# Shaping a minibinder for a Bacteroides four-helix bundle protein

A tyrosine, with a methionine and a leucine as its helical neighbours, marks the binding site on this four-helix bundle protein from Bacteroides. A 94-residue minibinder meets the site mainly through its third and fourth helices.

Target sequence: MAAHSFEDLVVWQKAHQYVITVYIMTKQYPKEEMFGLVNQLRRAAASITANIAEGFVRTGNREKLRFYNISQGSLEETKNFLILSKDLGYISSSVKDDLYAQASVIGKMLNAYCRELSKTI

Starting binder sequence: MTKITKKGEKDSVLILIDAIQKGDKDEKKIKKAVKKAVDKALKKARKKYKKSGTEADRQEIGVLEFLGAFLRALVSDYVNGDDDIENVLETMLQ

Folding the sequences together gives this model.
Amino acid sequence: MAAHSFEDLVVWQKAHQYVITVYIMTKQYPKEEMFGLVNQLRRAAASITANIAEGFVRTGNREKLRFYNISQGSLEETKNFLILSKDLGYISSSVKDDLYAQASVIGKMLNAYCRELSKTI
Amino acid sequence: MTKITKKGEKDSVLILIDAIQKGDKDEKKIKKAVKKAVDKALKKARKKYKKSGTEADRQEIGVLEFLGAFLRALVSDYVNGDDDIENVLETMLQ
Repeated sequence: MAAHSFEDLVVWQKAHQYVITVYIMTKQYPKEEMFGLVNQLRRAAASITANIAEGFVRTGNREKLRFYNISQGSLEETKNFLILSKDLGYISSSVKDDLYAQASVIGKMLNAYCRELSKTI
Repeated sequence: MTKITKKGEKDSVLILIDAIQKGDKDEKKIKKAVKKAVDKALKKARKKYKKSGTEADRQEIGVLEFLGAFLRALVSDYVNGDDDIENVLETMLQ
């Protein structure tokens, strides 16, 4: 398949890898969290890439920005849950710091694009 | 898969990495060089789309437009003292 979709965006590729890591990591959380913290963290993570994909295909810059802003919010929500996961003892400080750094890089990518996109509205 | 588009993307990213590694803080000069590389790739992508009319070729233009806007913002961040920009760019090349 020729490169022609949101899959070619580096920010999506990095976010997708991050989301997969979150899903794998949360398999080891306590069973009582499966409908609590695990569910909430996975929902926030999946929302990151879903909103990047939706923003990419929109034709208007205002509409694109709306979806990218939702993605930014979901990314920050995952960072909140990573801190919580570490403080509850579900993940080590090392695992938390690694994922937090990945989220921060993705955040810089989204923030930069959103700043430039705002200038055109 | 369009290898030329990927090469064009790499070229524009490498221009900014080179400027950072040399400590060049001339924002106008760096933005001009990055824009020139992105515009070269855009010109090729637009010519290809004009010939083919395919959705794949149209969306390649969108990817390059995203990259151009993104790199322009990163040049500003770098010049304004964000020390993390080289790490972001290296992540993009992996």

All structures and binding outcomes here are computational estimates, and none has been measured. Each variant is built on and compared with the template, meaning the best design so far.

## A69L

What happens when A69, in binder helix 3, grows into a leucine?

With A69L the modelled interaction gets much stronger, and this variant becomes the template. Alanine rests against target Y113 and E116; leucine keeps both contacts and also reaches L117, probably filling nonpolar space that a methyl group leaves open. Elsewhere, binder M1 meets target D8, binder F70 meets target Y113, and binder D84 forms a salt bridge with target K108.

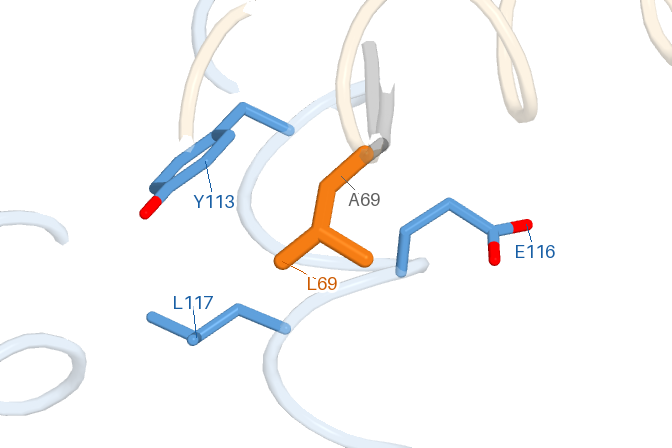
A69L beside target Y113, E116 and L117, with the old side chain in gray, the new one in orange and target residues in blue. Each close-up shows one of several predicted models, with close polar atoms joined by dashes; a bond that most other predictions lack is treated as absent in the text.

## M92E

How does the binder fare with glutamate in place of M92 in helix 4?

M92E makes the modelled interaction much weaker and is dropped. Both side chains lie against target V10, but valine offers a carboxylate nothing in return for the water it sheds, which may explain the penalty. Binder F70 also loses target Y113, and the salt bridge from binder D84 to target K108 disappears.

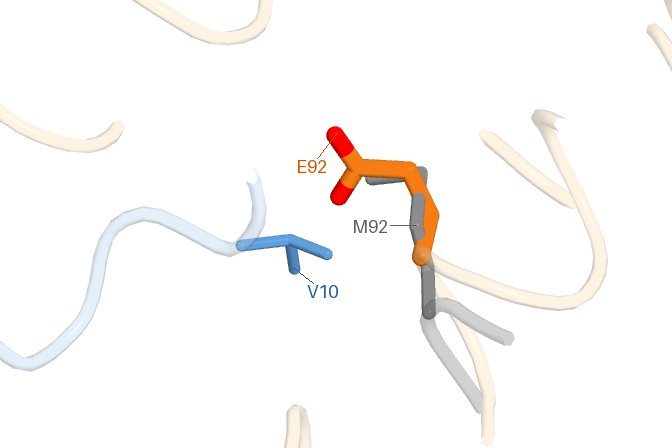
M92E next to target V10.

## R72N

What follows from exchanging R72, in binder helix 3, for asparagine?

The modelled interaction is much weaker with R72N, so the template keeps arginine. R72 lies against target E116 and forms a salt bridge with it. Asparagine stays in contact, but supplies a neutral hydrogen bond instead. The charge pair appears to matter in this particular template.

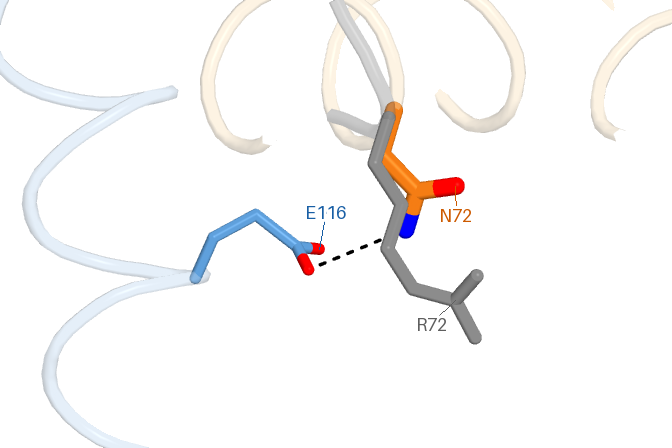
R72N with target E116.

## F70M

What does methionine do in place of the aromatic F70 in binder helix 3?

F70M gives a much stronger modelled interaction and is carried forward. Both residues touch target M109 and Y113, so the local contacts do not explain the gain, though a flexible chain may settle there more easily than a rigid ring.

The binder's N-terminus changes partners too. Its T2 contacts target Q17 and makes a backbone hydrogen bond to target K14, while its K3 makes one to target Q13. Binder M1 leaves target D8, and binder D84 loses its salt bridge to target K108.

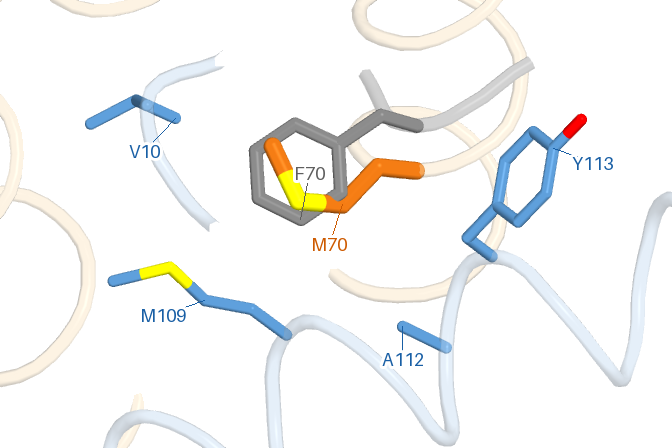
F70M among target V10, M109, A112 and Y113.

## M1N and A73G

What is the effect of asparagine at the binder's first position together with glycine in helix 3?

Together, M1N and A73G make the modelled interaction stronger, and both enter the template. Binder M1 only grazes target Q13, and N1 has no stable partner. Binder A73 sits against target A112 and E116, whereas G73 makes a backbone hydrogen bond to target R115. Glycine usually costs helix stability, but losing the methyl group may let the backbone approach the target. Neither mutation is tested alone, so the credit cannot be assigned.

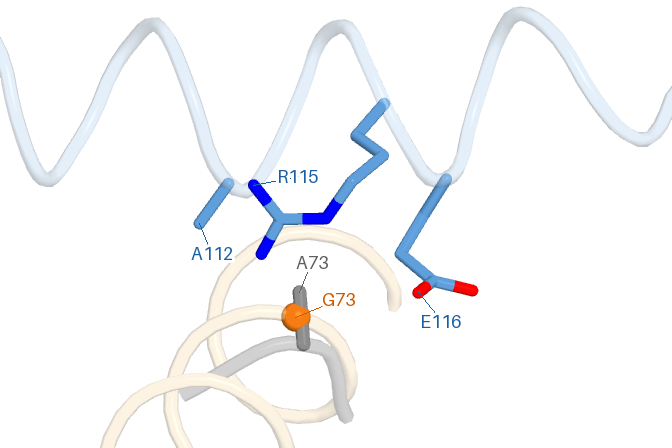
A73G near target A112, R115 and E116.

## T2N

Does it matter whether position 2, in binder helix 1, is threonine or asparagine?

T2N leaves the modelled interaction about the same and is not kept. In the current template, T2 has no lasting contact with the target. N2 gains a backbone hydrogen bond to target K14, but such a bond near a chain end may do little more than replace one to water.

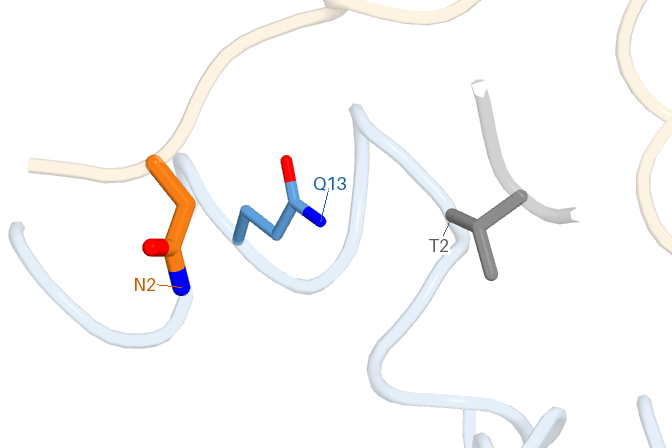
T2N near target Q13, with the old binder superimposed on the new pose.

## E9L

What comes of replacing the charged E9 in binder helix 1 with leucine?

The modelled interaction hardly changes with E9L, and the template stands. Glutamate has no consistent target partner, and leucine merely brushes target V10. It probably buries too little surface to help.

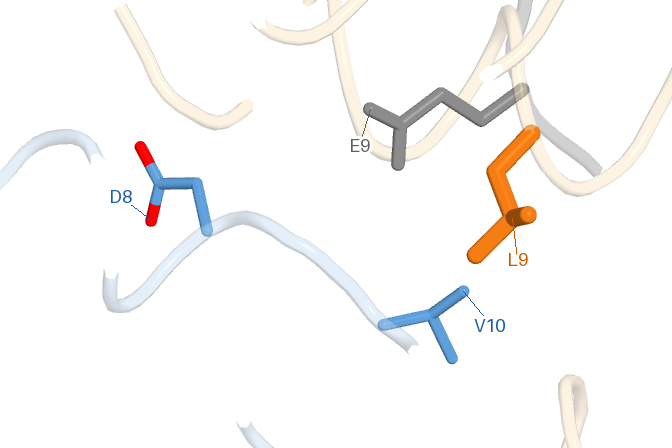
E9L alongside target D8 and V10.

## N87L

How does leucine compare with N87 in binder helix 4?

N87L has no clear effect on the modelled interaction, so asparagine stays. Either side chain only skims target V105. The position seems too peripheral for a hydrophobic replacement to pay off.

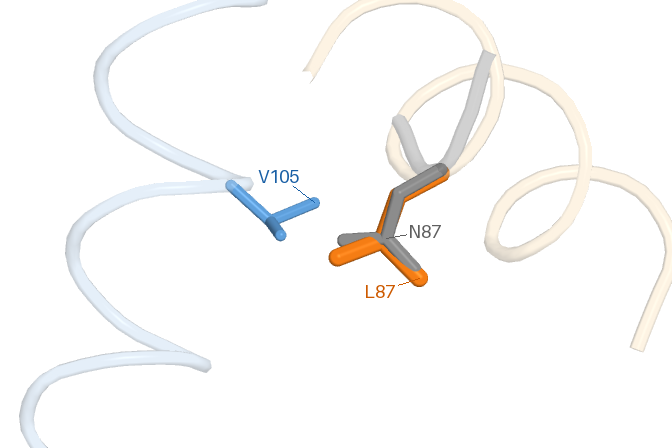
N87L beside target V105.

## L74M and D84T

What if binder L74 in helix 3 becomes methionine while D84 in helix 4 becomes threonine?

With L74M and D84T the modelled interaction stays level, and neither is adopted. Position 74 trades contact with target A112 for target M109, while position 84 nearly loses touch with target K108. Both mutations could be neutral, or their effects could cancel.

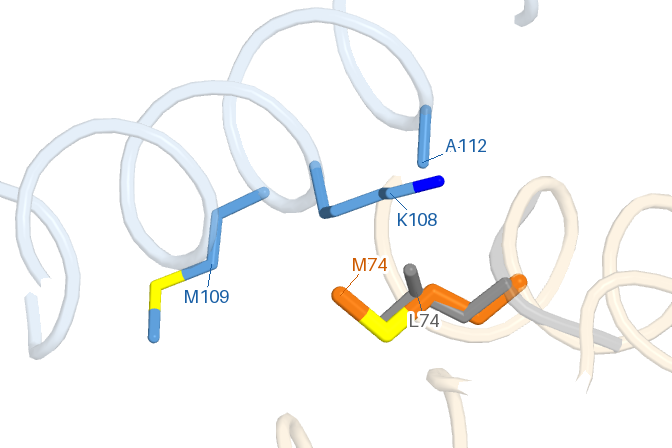
L74M with target K108, M109 and A112.

## F66K

What does lysine do in place of F66 in binder helix 3?

F66K weakens the modelled interaction and is set aside. Phenylalanine nestles among target L9, V11, Y68 and Y113. Lysine keeps all of these but V11, which binder M70 picks up. Its hydrocarbon stem can mimic some of the packing, but bringing a charge into this largely nonpolar patch is probably costly.

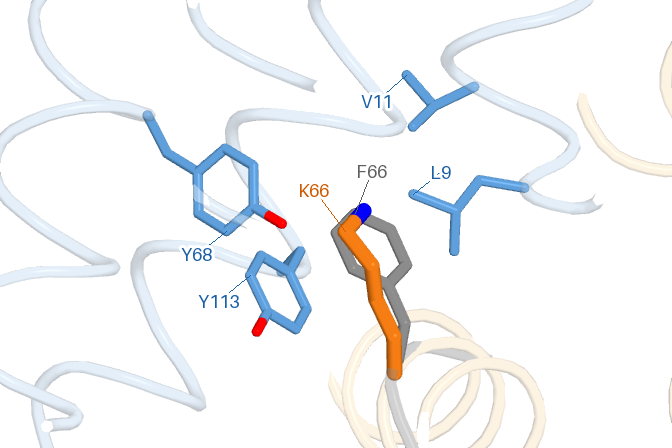
F66K among target L9, V11, Y68 and Y113.

## S76D

How does the design respond to aspartate at S76 in binder helix 3?

The modelled interaction is essentially unchanged by S76D, so serine remains. Serine lightly touches target E116. Aspartate forms a salt bridge with target K119 but also sits near the negative charge of E116, and attraction and repulsion may offset each other. Binder D84 regains its salt bridge to target K108, with no net benefit apparent.

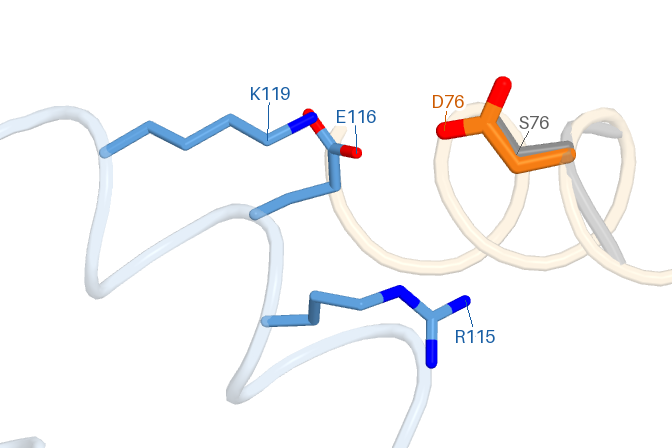
S76D near target R115, E116 and K119.

## T2D and D82E

What results from aspartate at binder T2 combined with glutamate at D82, in the loop before helix 4?

T2D and D82E yield a modelled interaction much like the template's and are not retained. Position 2 goes from having no steady partner to lying near the like charge of target D8. At position 82, either acid forms a salt bridge with target K108, which suggests that this pairing accommodates the extra length.

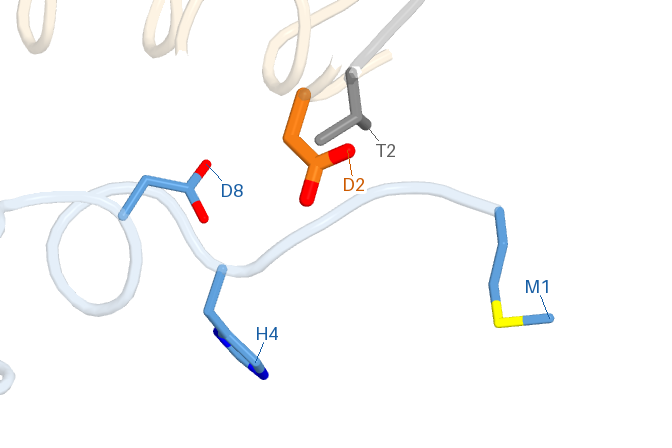
T2D with target M1, H4 and D8.

## A56E and D84N

What happens when binder helix 3 gains an acid at A56 and helix 4 loses one at D84?

A56E with D84N makes little difference to the modelled interaction, and the template is unchanged. Alanine rests on target H4, which glutamate only grazes. N84 gives up the contact that D84 has with target K108, while binder N1 gains one with target Q13. These contacts may be minor, or the changes may balance.

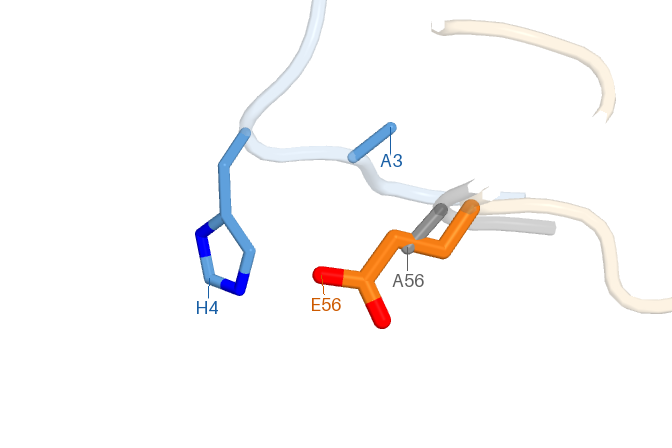
A56E beside target A3 and H4.

## R72N on the current template

What does asparagine at binder position 72 do now that F70M, M1N and A73G are present?

This time R72N leaves the modelled interaction about where it is, and arginine is retained. As before, a salt bridge to target E116 becomes a hydrogen bond while the packing persists, so these contacts cannot explain the different outcomes. The intervening mutations may make the interface less reliant on the charge pair. A result on one template need not transfer to another.

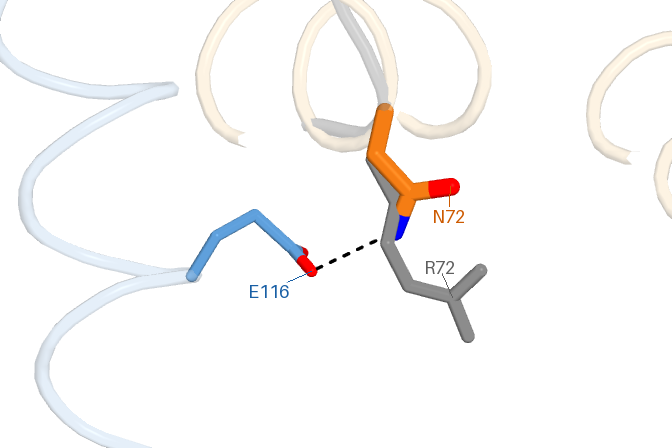
R72N facing target E116.

## F66T

How does a small, uncharged threonine fare at binder F66?

The modelled interaction holds roughly steady with F66T, which is not carried forward. Threonine keeps target L9 and Y113 but loses V11 and Y68, and binder M70 again reaches V11. Since threonine gives up more contact than lysine does at no clear cost, lysine's penalty more likely comes from its charge than from the missing ring.

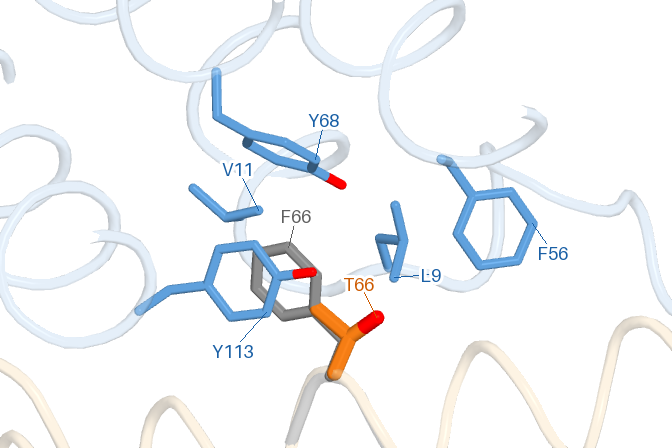
F66T amid target L9, V11, F56, Y68 and Y113.

## A56E

What does glutamate at binder A56 do by itself?

Alone, A56E leaves the modelled interaction much as it is, and alanine stays. Packing against target H4 gives way to glancing contacts with target A2 and A3, so this edge of the site seems tolerant. The result also suggests that D84N has little effect in the earlier pair.

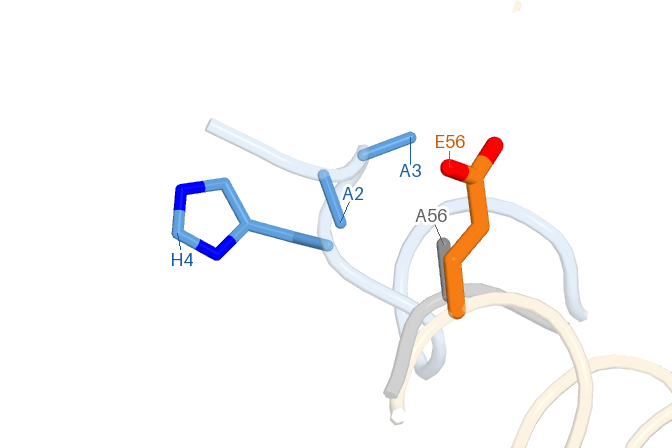
A56E near target A2, A3 and H4.

## I85H

What follows when histidine replaces I85 in binder helix 4?

The modelled interaction gets weaker with I85H, so isoleucine is kept. I85 has only a faint contact with target K108, and histidine has no stable one. The other losses are nearby: binder D84 no longer rests on target K108, and binder V88 loses target M109. Isoleucine may therefore help position helix 4 so that its neighbours can reach the target.

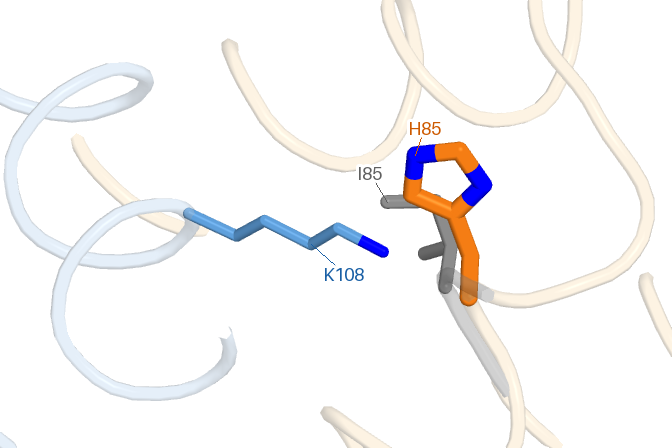
I85H with target K108.

## The resulting design

The best design carries M1N, A69L, F70M and A73G, and its modelled interaction is much stronger than that of the starting binder.

Final binder sequence: NTKITKKGEKDSVLILIDAIQKGDKDEKKIKKAVKKAVDKALKKARKKYKKSGTEADRQEIGVLEFLGLMLRGLVSDYVNGDDDIENVLETMLQ

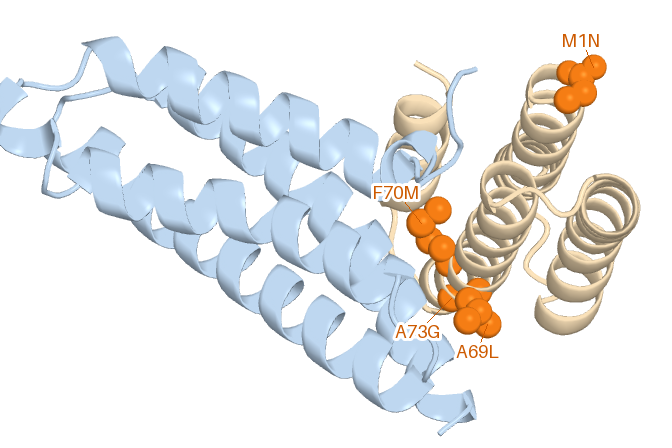
The whole final complex, with the target in pale blue, the binder in pale orange and side chains that differ from the start as orange spheres.

## What this target wants from a binder

The predictions favor a nonpolar face on binder helix 3, above all leucine at 69 against target Y113 and L117, and methionine at 70 against target M109. Binder V63 and F66 extend this face toward target L9, although threonine also serves at 66. Glycine at 73, whose backbone bonds to target R115, is favored in combination with asparagine at 1. On helix 4, binder V88 covers target V105 and M109, binder M92 covers target V10, and binder I85 seems to give indirect support.

Around this core, the best design pairs binder R72 with target E116, binder D77 with target R115, and binder D82 with target K108. Arginine is the safer choice at 72, though its predicted value depends on the template. Extra peripheral contacts from binder positions 2, 9 and 76 bring no clear predicted gain. The substitutions to avoid, by these predictions, are glutamate at 92 and lysine at 66, which put charge against nonpolar target surface, and histidine at 85.